User: What surface does this nanobody cover on its target, a phosphopantetheine-binding protein from Rummeliibacillus?

Target sequence: MTKQELKTLVQEYLDEDLEEVDWTESLLDLGMDSIRMMAIVDDIRVTGINVNFMEFAEKPSLEGWYNAITLHTN

Starting nanobody: DVQLVESGGGLVQPGGSLRLSCAASGDSISNLHVGWYRQAPGKQRELVATIETDGFIFYADSVKGRFTISRDNAKNTVYLQMNSLRPEDTAVYYCNALKLGPYGPIYSYWGQGTLVTVSS

Predicted complex (target, then binder):
Amino acid sequence: MTKQELKTLVQEYLDEDLEEVDWTESLLDLGMDSIRMMAIVDDIRVTGINVNFMEFAEKPSLEGWYNAITLHTN
Amino acid sequence: DVQLVESGGGLVQPGGSLRLSCAASGDSISNLHVGWYRQAPGKQRELVATIETDGFIFYADSVKGRFTISRDNAKNTVYLQMNSLRPEDTAVYYCNALKLGPYGPIYSYWGQGTLVTVSS
């Protein structure tokens, strides 16, 4: 999964425009919640990547999620 | 409101085994995403294994095949069975639980940690 693919996926769940968002900024400050976070994790798992919800919850930013995805790509 | 108490750490020789326990109170572990993390001196804390509320299990590559996470709902406890221990497994092991709030917040709870030392 590329950085652009991740940003496009997350954009589907947020009203805030992610185009100019700092990748270290907390997605919780942009309106992310646990329900949408779980939905995103499920969407990523459908592509065959075994991401972990607890890692996403620990580092809830585009950078944190991208790093978790790249570490656990099968 | 959720409290976690780890136990089972100790000194063990390479190739040995330990079982860590994370006893929860204040909620049922069936409602919690539970994970084991570890932190060696001078290193960043790293994820070891998780068990999600629906039973989805994850292992870090460094422990896959050697460690097993499980839960016992009757004892409200999550276990980490650690086999074939190596010196690089030496760390303080922490239990973490996440509880999802009804309107989307995430509550995070940590235990105080249990020390595992693998040394000959």

Model: It covers a patch of helices and loops, where the target's hydrophobic Phe53 and Met54 lie among polar Ser34, Arg45 and Asn52. Numbering is sequential along each chain, with no antibody scheme. The structures and binding effects here may be plausible, but all are computed rather than measured.

User: The first candidate changes the binder's His33 to Phe, Phe56 to Arg and Leu100 to Ile. His33 meets target Phe53 and Met54, Phe56 meets Arg45, and Leu100 meets Ser34 and Phe53. Would this improve our starting design?

Model: Yes, a predicted improvement, making it the parent sequence, the best so far. Phe33 adds target Met38, plausibly suiting this greasy patch better than histidine. Arg56 hydrogen-bonds to target Asn50, despite the like charge of Arg45 nearby, and Ile100 keeps leucine's partners. No substitution can take sole credit.

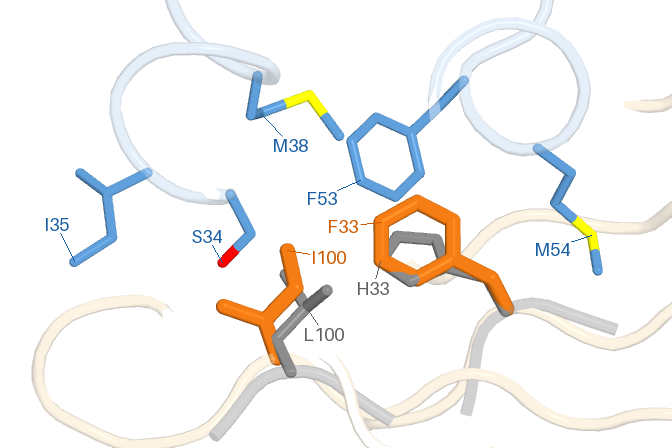
His33 to Phe and Leu100 to Ile, with old side chains gray, new ones orange, and target residues including Met38, Phe53 and Met54 blue. In every panel, a dashed line is a polar contact in that particular model; the description keeps to bonds found in a majority of the models.

User: Next come Thr50 to Met, Leu98 to Ile and Tyr103 to Trp. Thr50 hydrogen-bonds to target Asn52, both it and Leu98 touch Met54, and Tyr103 grazes Asp33 and Ile35. Does this retain, exceed or fall short of the parent's binding?

Model: It is predicted to fall far short, with no reliable bound structure. Losing threonine's hydroxyl may matter, but the substitutions cannot be separated.

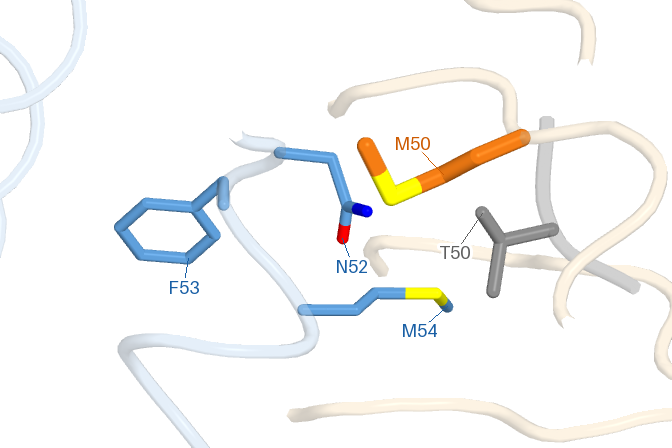
Thr50 to Met beside target Asn52, Phe53 and Met54.

User: I'm tempted to skip Ile106 to Gly, in CDR3, where isoleucine rests against target Ser34. Would I miss a better binder?

Model: Yes, predicted binding is far better, and this becomes the parent sequence. Gly106 only brushes Ser34, but the binder's Leu98 shifts from target Met54 to Phe53, and its Ile100 gains Ile35 and Met38. Removing the side chain may let the loop settle more closely.

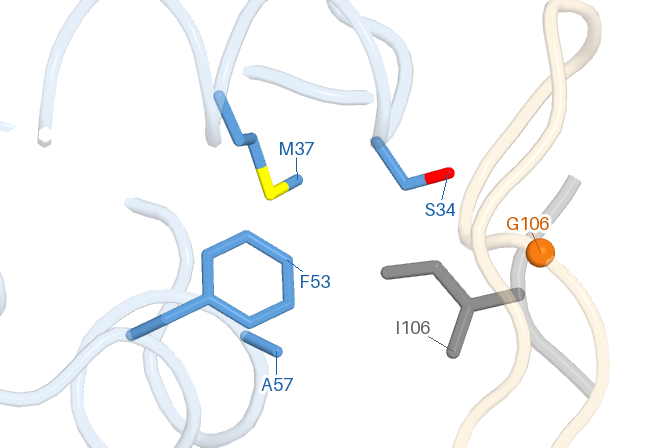
Ile106 to Gly near target Ser34, Met37, Phe53 and Ala57.

User: Take Thr50 to Val, Gly101 to Leu and Pro102 to Lys. Thr50 contacts target Asn52 and Met54, Gly101's backbone hydrogen-bonds to Ser34 and Ile35, and Pro102 leans on Ile35. Is binding up, down or flat?

Model: Far down in the prediction, which cannot place the binder convincingly. Valine has threonine's shape without its hydroxyl, and the other substitutions could distort CDR3.

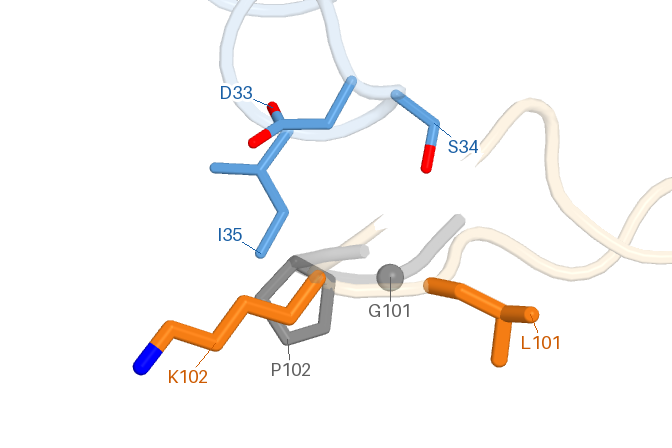
Gly101 to Leu and Pro102 to Lys by target Asp33, Ser34 and Ile35.

User: Glu52, in CDR2, forms a salt bridge with target Arg45 and a hydrogen bond to Phe53's backbone. Does Glu52 to Trp tighten or loosen binding?

Model: It loosens it greatly, by the look of the model, leaving no dependable complex. Tryptophan cannot pair with arginine's charge as glutamate does, and may be too bulky.

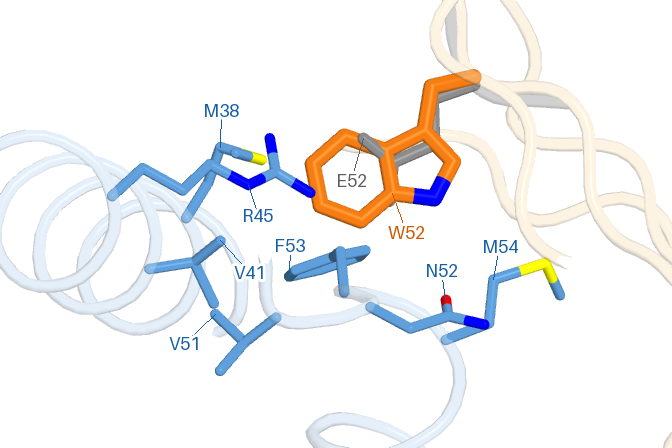
Glu52 to Trp laid onto the parent's pose, near target Arg45, Asn52 and Phe53.

User: Phe33, in CDR1, nestles against target Met38, Phe53 and Met54. Would swapping the parent for the Phe33 to Met candidate improve our hit?

Model: No, it is a predicted setback. Met33 retains only Phe53, and the binder's Gly101 loses its backbone bond to target Ile35. A flexible chain seems to cover this patch less well than a flat ring.

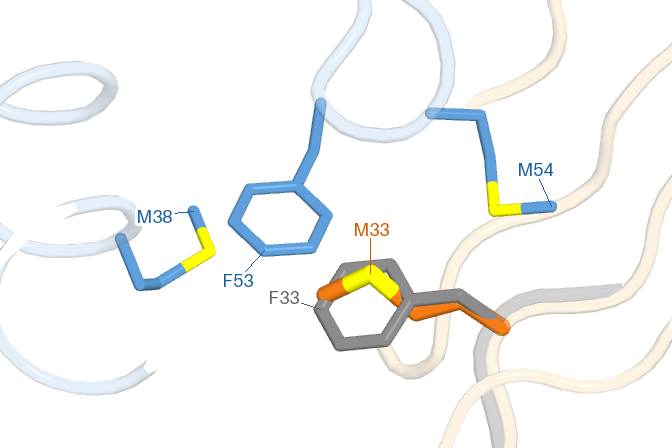
Phe33 to Met against target Met38, Phe53 and Met54.

User: Consider Gly35 to Arg, Pro102 to Ala and Gly104 to Ala. Gly35 skims target Met54, Pro102 touches Ile35, and Gly104 bonds backbone to backbone with Ser34. Does this match, beat or trail the parent?

Model: It trails badly in the prediction, with no trustworthy binding arrangement. Arginine may crowd Met54, while the alanines could alter the turn that presents CDR3's backbone.

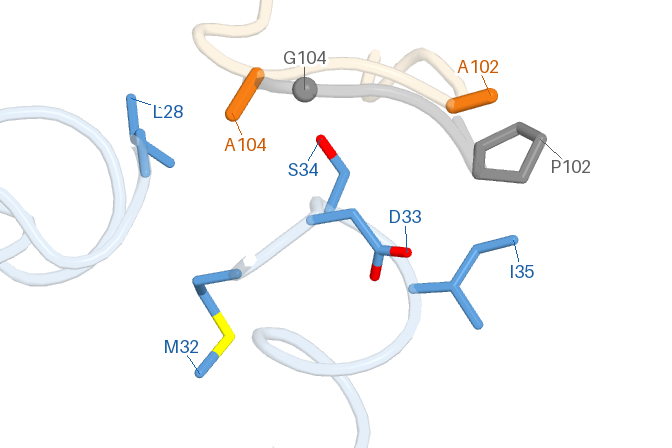
Gly104 to Ala and Pro102 to Ala near target Asp33, Ser34 and Ile35.

User: I might drop Glu52 to Pro, at the residue linking to target Arg45 and Phe53's backbone. Would that overlook a better binder?

Model: No, predicted binding declines sharply and the placement becomes uncertain. Proline and tryptophan differ greatly in size but fare alike, which points to the missing carboxylate.

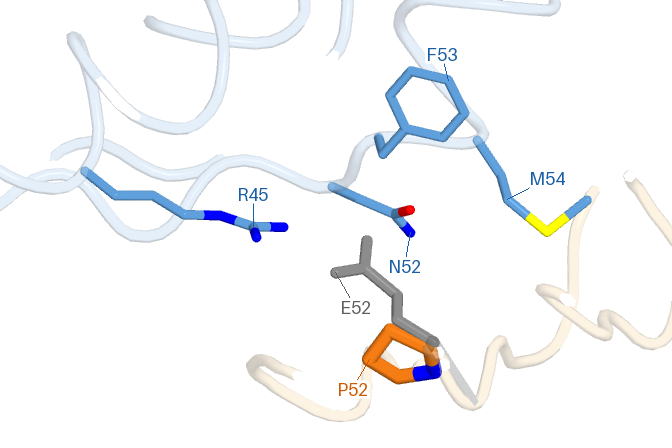
Glu52 to Pro laid onto the parent's pose, by target Arg45 and Phe53.

User: Now Val34 to Leu, Arg56 to Asn and Ile57 to Thr. Val34 grazes target Met54, Arg56 lies along Arg45 and bonds to Asn50, and Ile57 has no consistent partner. Up, down or flat?

Model: Down, by a large predicted margin. Leu34 and Thr57 add nothing, and Asn56 scarcely reaches Arg45 or Asn50. The binder's Phe58 trades target His72 for Arg45, and its Glu52 loses the bond to Phe53. Arginine's reach may outweigh its charge repulsion, though it is not changed alone.

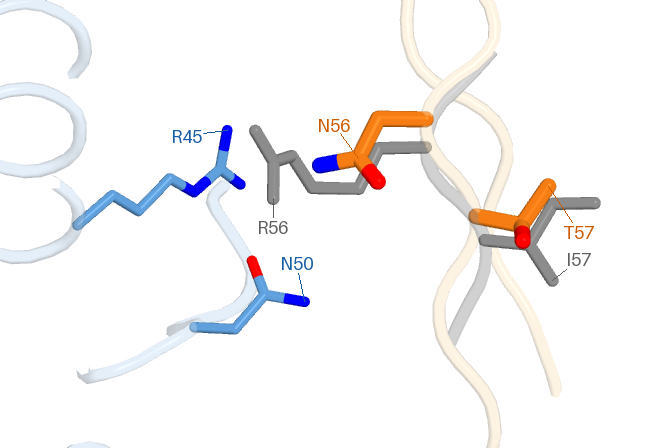
Arg56 to Asn and Ile57 to Thr near target Arg45 and Asn50.

User: With Gly35 to Asn and Gly104 to Glu, is binding tightened or loosened? Gly35 just reaches target Met54, and Gly104 bonds to Ser34's backbone.

Model: Much loosened, according to the model. Asn35 presses on Met54, but the binder's Phe33 loses that contact and its Thr50 loses the bond to Asn52. Glu104 merely brushes Ser34. Side chains replacing these glycines may push the binder out of position.

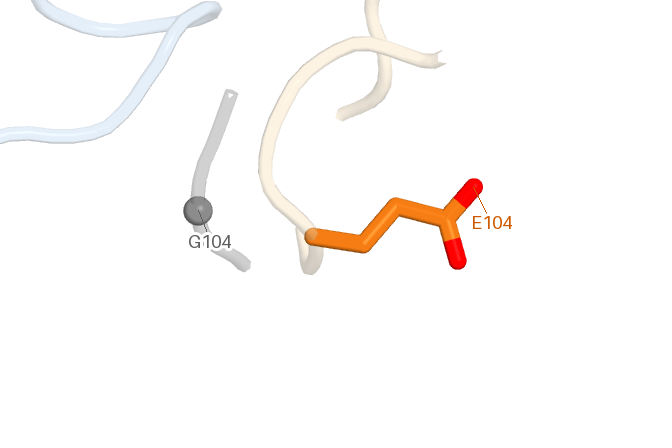
Gly104 to Glu, with the old binder laid onto the new pose and no target residue close enough to draw.

User: Would Phe33 to Ser, replacing the ring against target Met38, Phe53 and Met54, improve on the parent?

Model: No, it is a large predicted setback, without a credible complex. Small, polar serine probably leaves bare the patch that methionine partly covers.

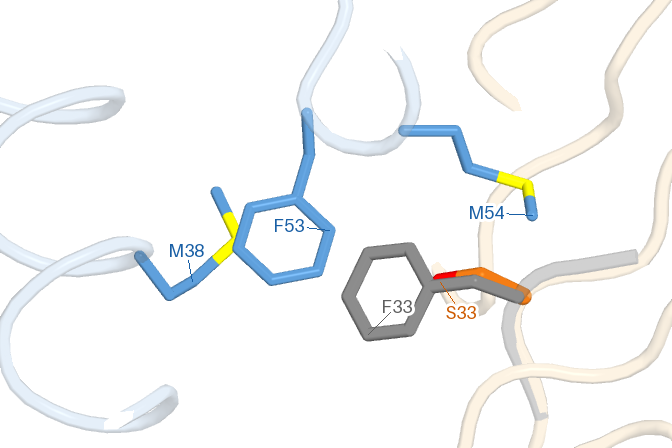
Phe33 to Ser laid onto the parent's pose, facing target Met38, Phe53 and Met54.

User: Try Val34 to Tyr, Glu52 to Tyr and Phe58 to Gln. Val34 skims target Met54, Glu52 engages Arg45 and Phe53, and Phe58 spans Asn50, Val51, Asn52 and His72. Is the parent's binding retained, exceeded or missed?

Model: Missed by a wide margin, in the prediction. Tyr34 still only skims Met54. Tyr52 keeps the bond to Phe53's backbone and touches Met38, while Gln58 bonds to Arg45 and Asn50's backbone. The binder's Arg56 turns to a salt bridge with target Asp42. These gains apparently cannot replace Glu52's charge pair and Phe58's broad coverage.

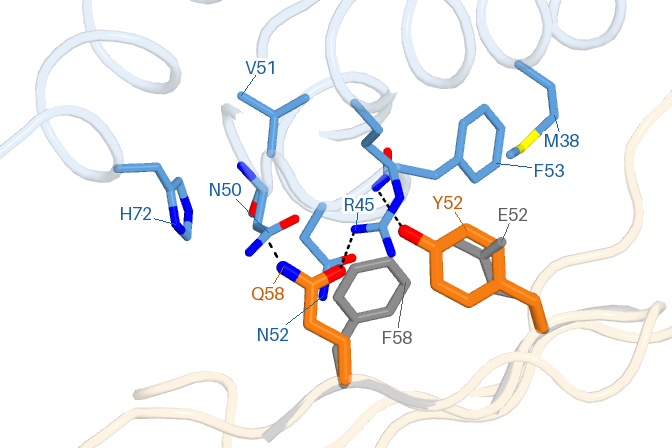
Phe58 to Gln and Glu52 to Tyr, with the old binder laid onto the new pose, near target Arg45, Asn50 and Phe53.

User: Suppose I omit Phe33 to Arg with Phe58 to Leu. The former ring meets target Met38, Phe53 and Met54, the latter Asn50 through Asn52 and His72. Would I lose a better binder?

Model: No, expected binding drops steeply, and no clear docking emerges. Arginine brings charge to a hydrophobic patch and leucine offers less surface, so either could be responsible.

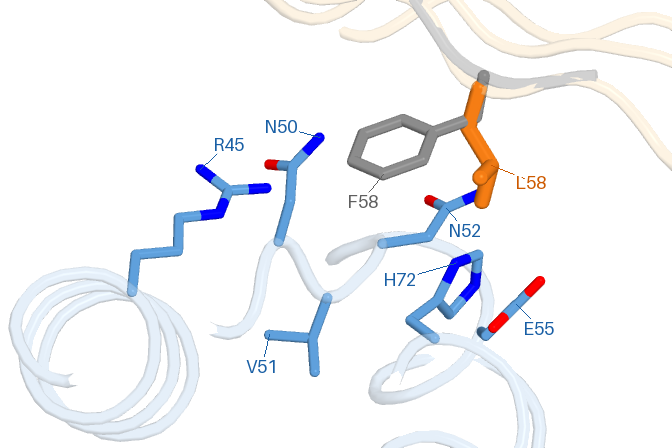
Phe58 to Leu laid onto the parent's pose, beside target Asn50, Val51, Asn52 and His72.

User: In CDR3, take Leu98 to Phe, Tyr103 to Phe and Gly106 to Thr. Leu98 rests on target Phe53, while Tyr103 brushes Asp33 and Gly106 brushes Ser34. Up, down or flat?

Model: Far down, as modelled, with the binder's position unresolved. Threonine restores a branched side chain where removing isoleucine helps, making it a suspect, though an unproven one.

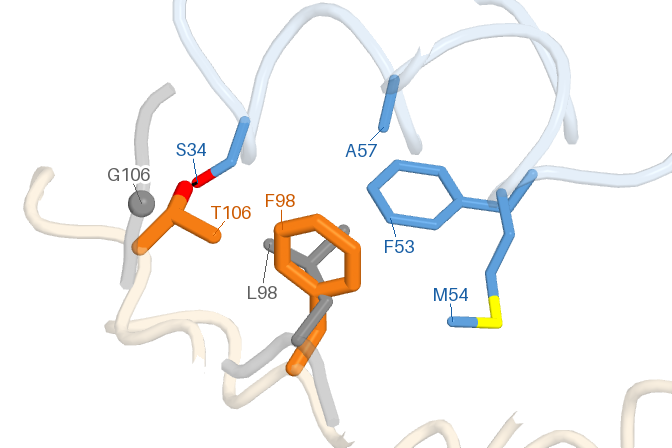
Leu98 to Phe and Gly106 to Thr near target Ser34, Phe53 and Ala57.

User: Does Phe33 to Val with Pro105 to Ser tighten or loosen binding? Phe33 covers target Met38, Phe53 and Met54, and Pro105 touches Leu28.

Model: It looks greatly loosened in the prediction, which yields no firm complex. Valine is probably too short to replace the ring, and serine's share is unknown.

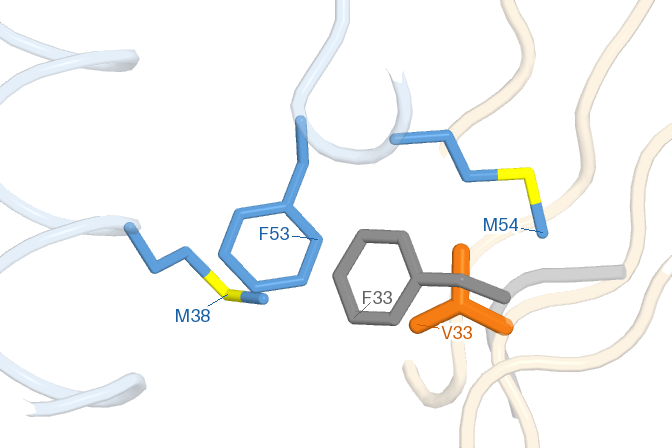
Phe33 to Val facing target Met38, Phe53 and Met54.

User: Val34 and Gly106 make only glancing contact with target Met54 and Ser34, respectively. Would Val34 to Pro with Gly106 to Glu be an improvement?

Model: No, the model gives a large setback and no convincing placement. Such faint contacts do not explain it. Proline may disrupt the binder's strand, or glutamate may crowd CDR3.

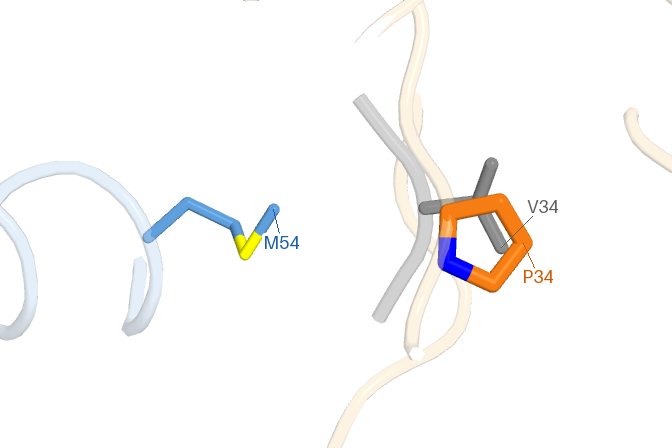
Val34 to Pro near target Met54.

User: Consider Leu98 to Phe with Pro105 to Gly. Leu98 touches target Phe53, and Pro105 touches Leu28. Does this retain, exceed or fall short of the parent's binding?

Model: It exceeds it in the prediction and becomes the parent sequence. Phe98 reaches target Ser34 and Ala57 as well as Phe53, while Gly105 grazes Ser34. The binder's Gly101 and Pro102 lose their hold on target Ser34 and Ile35. Glycine may let the loop accommodate the ring, so the earlier Phe98 candidate's decline probably reflects its accompanying substitutions.

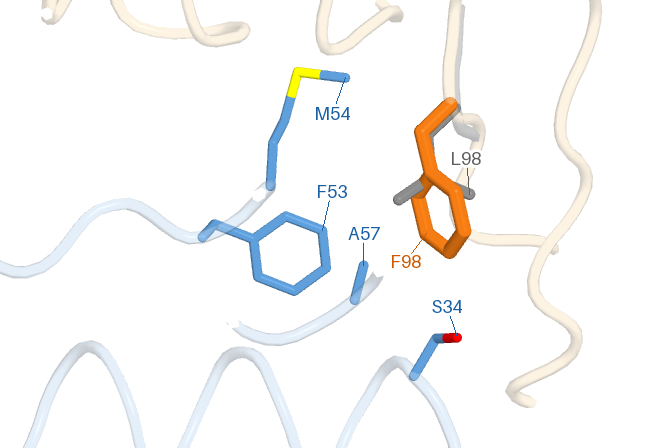
Leu98 to Phe among target Ser34, Phe53, Met54 and Ala57.

User: Which design is best overall?

Model: That last candidate, which carries His33 to Phe, Phe56 to Arg, Leu98 to Phe, Leu100 to Ile, Pro105 to Gly and Ile106 to Gly. Its interface is confidently modelled, and its predicted binding is far better than at the start.

Final sequence: DVQLVESGGGLVQPGGSLRLSCAASGDSISNLFVGWYRQAPGKQRELVATIETDGRIFYADSVKGRFTISRDNAKNTVYLQMNSLRPEDTAVYYCNAFKIGPYGGGYSYWGQGTLVTVSS

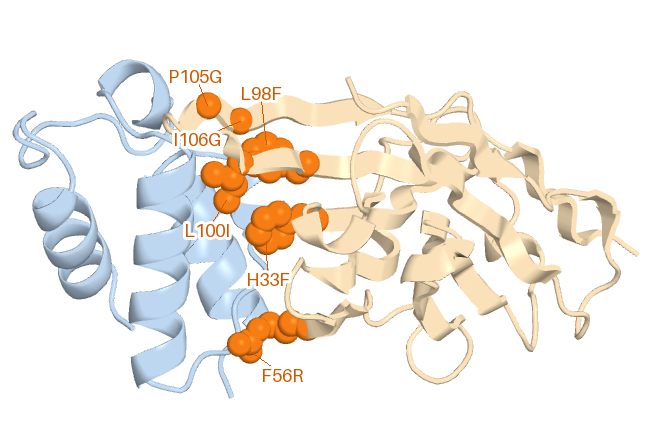
The final complex, with the target pale blue, the binder pale orange and side chains differing from the start as orange spheres.

User: What does this target want from a binder?

Model: The predictions favor hydrophobic cover around target Met38, Phe53 and Met54, supplied by the binder's Phe33, Phe98 and Ile100. Along the polar edge, they favor acidic Glu52 against target Arg45, Thr50's hydroxyl at Asn52, long Arg56 reaching Asn50, and Phe58's ring spanning Asn50 through Asn52 and His72. In CDR3, they favor glycine at 104, whose backbone bonds to target Ser34, and at 105 and 106.

The evidence is clearest for binder positions 33, 52 and 106, where substitutions appear alone. The predictions argue against losing the ring at 33, removing the acid at 52 or restoring bulk at 106 and, less certainly, against adding side chains at 35 or 104.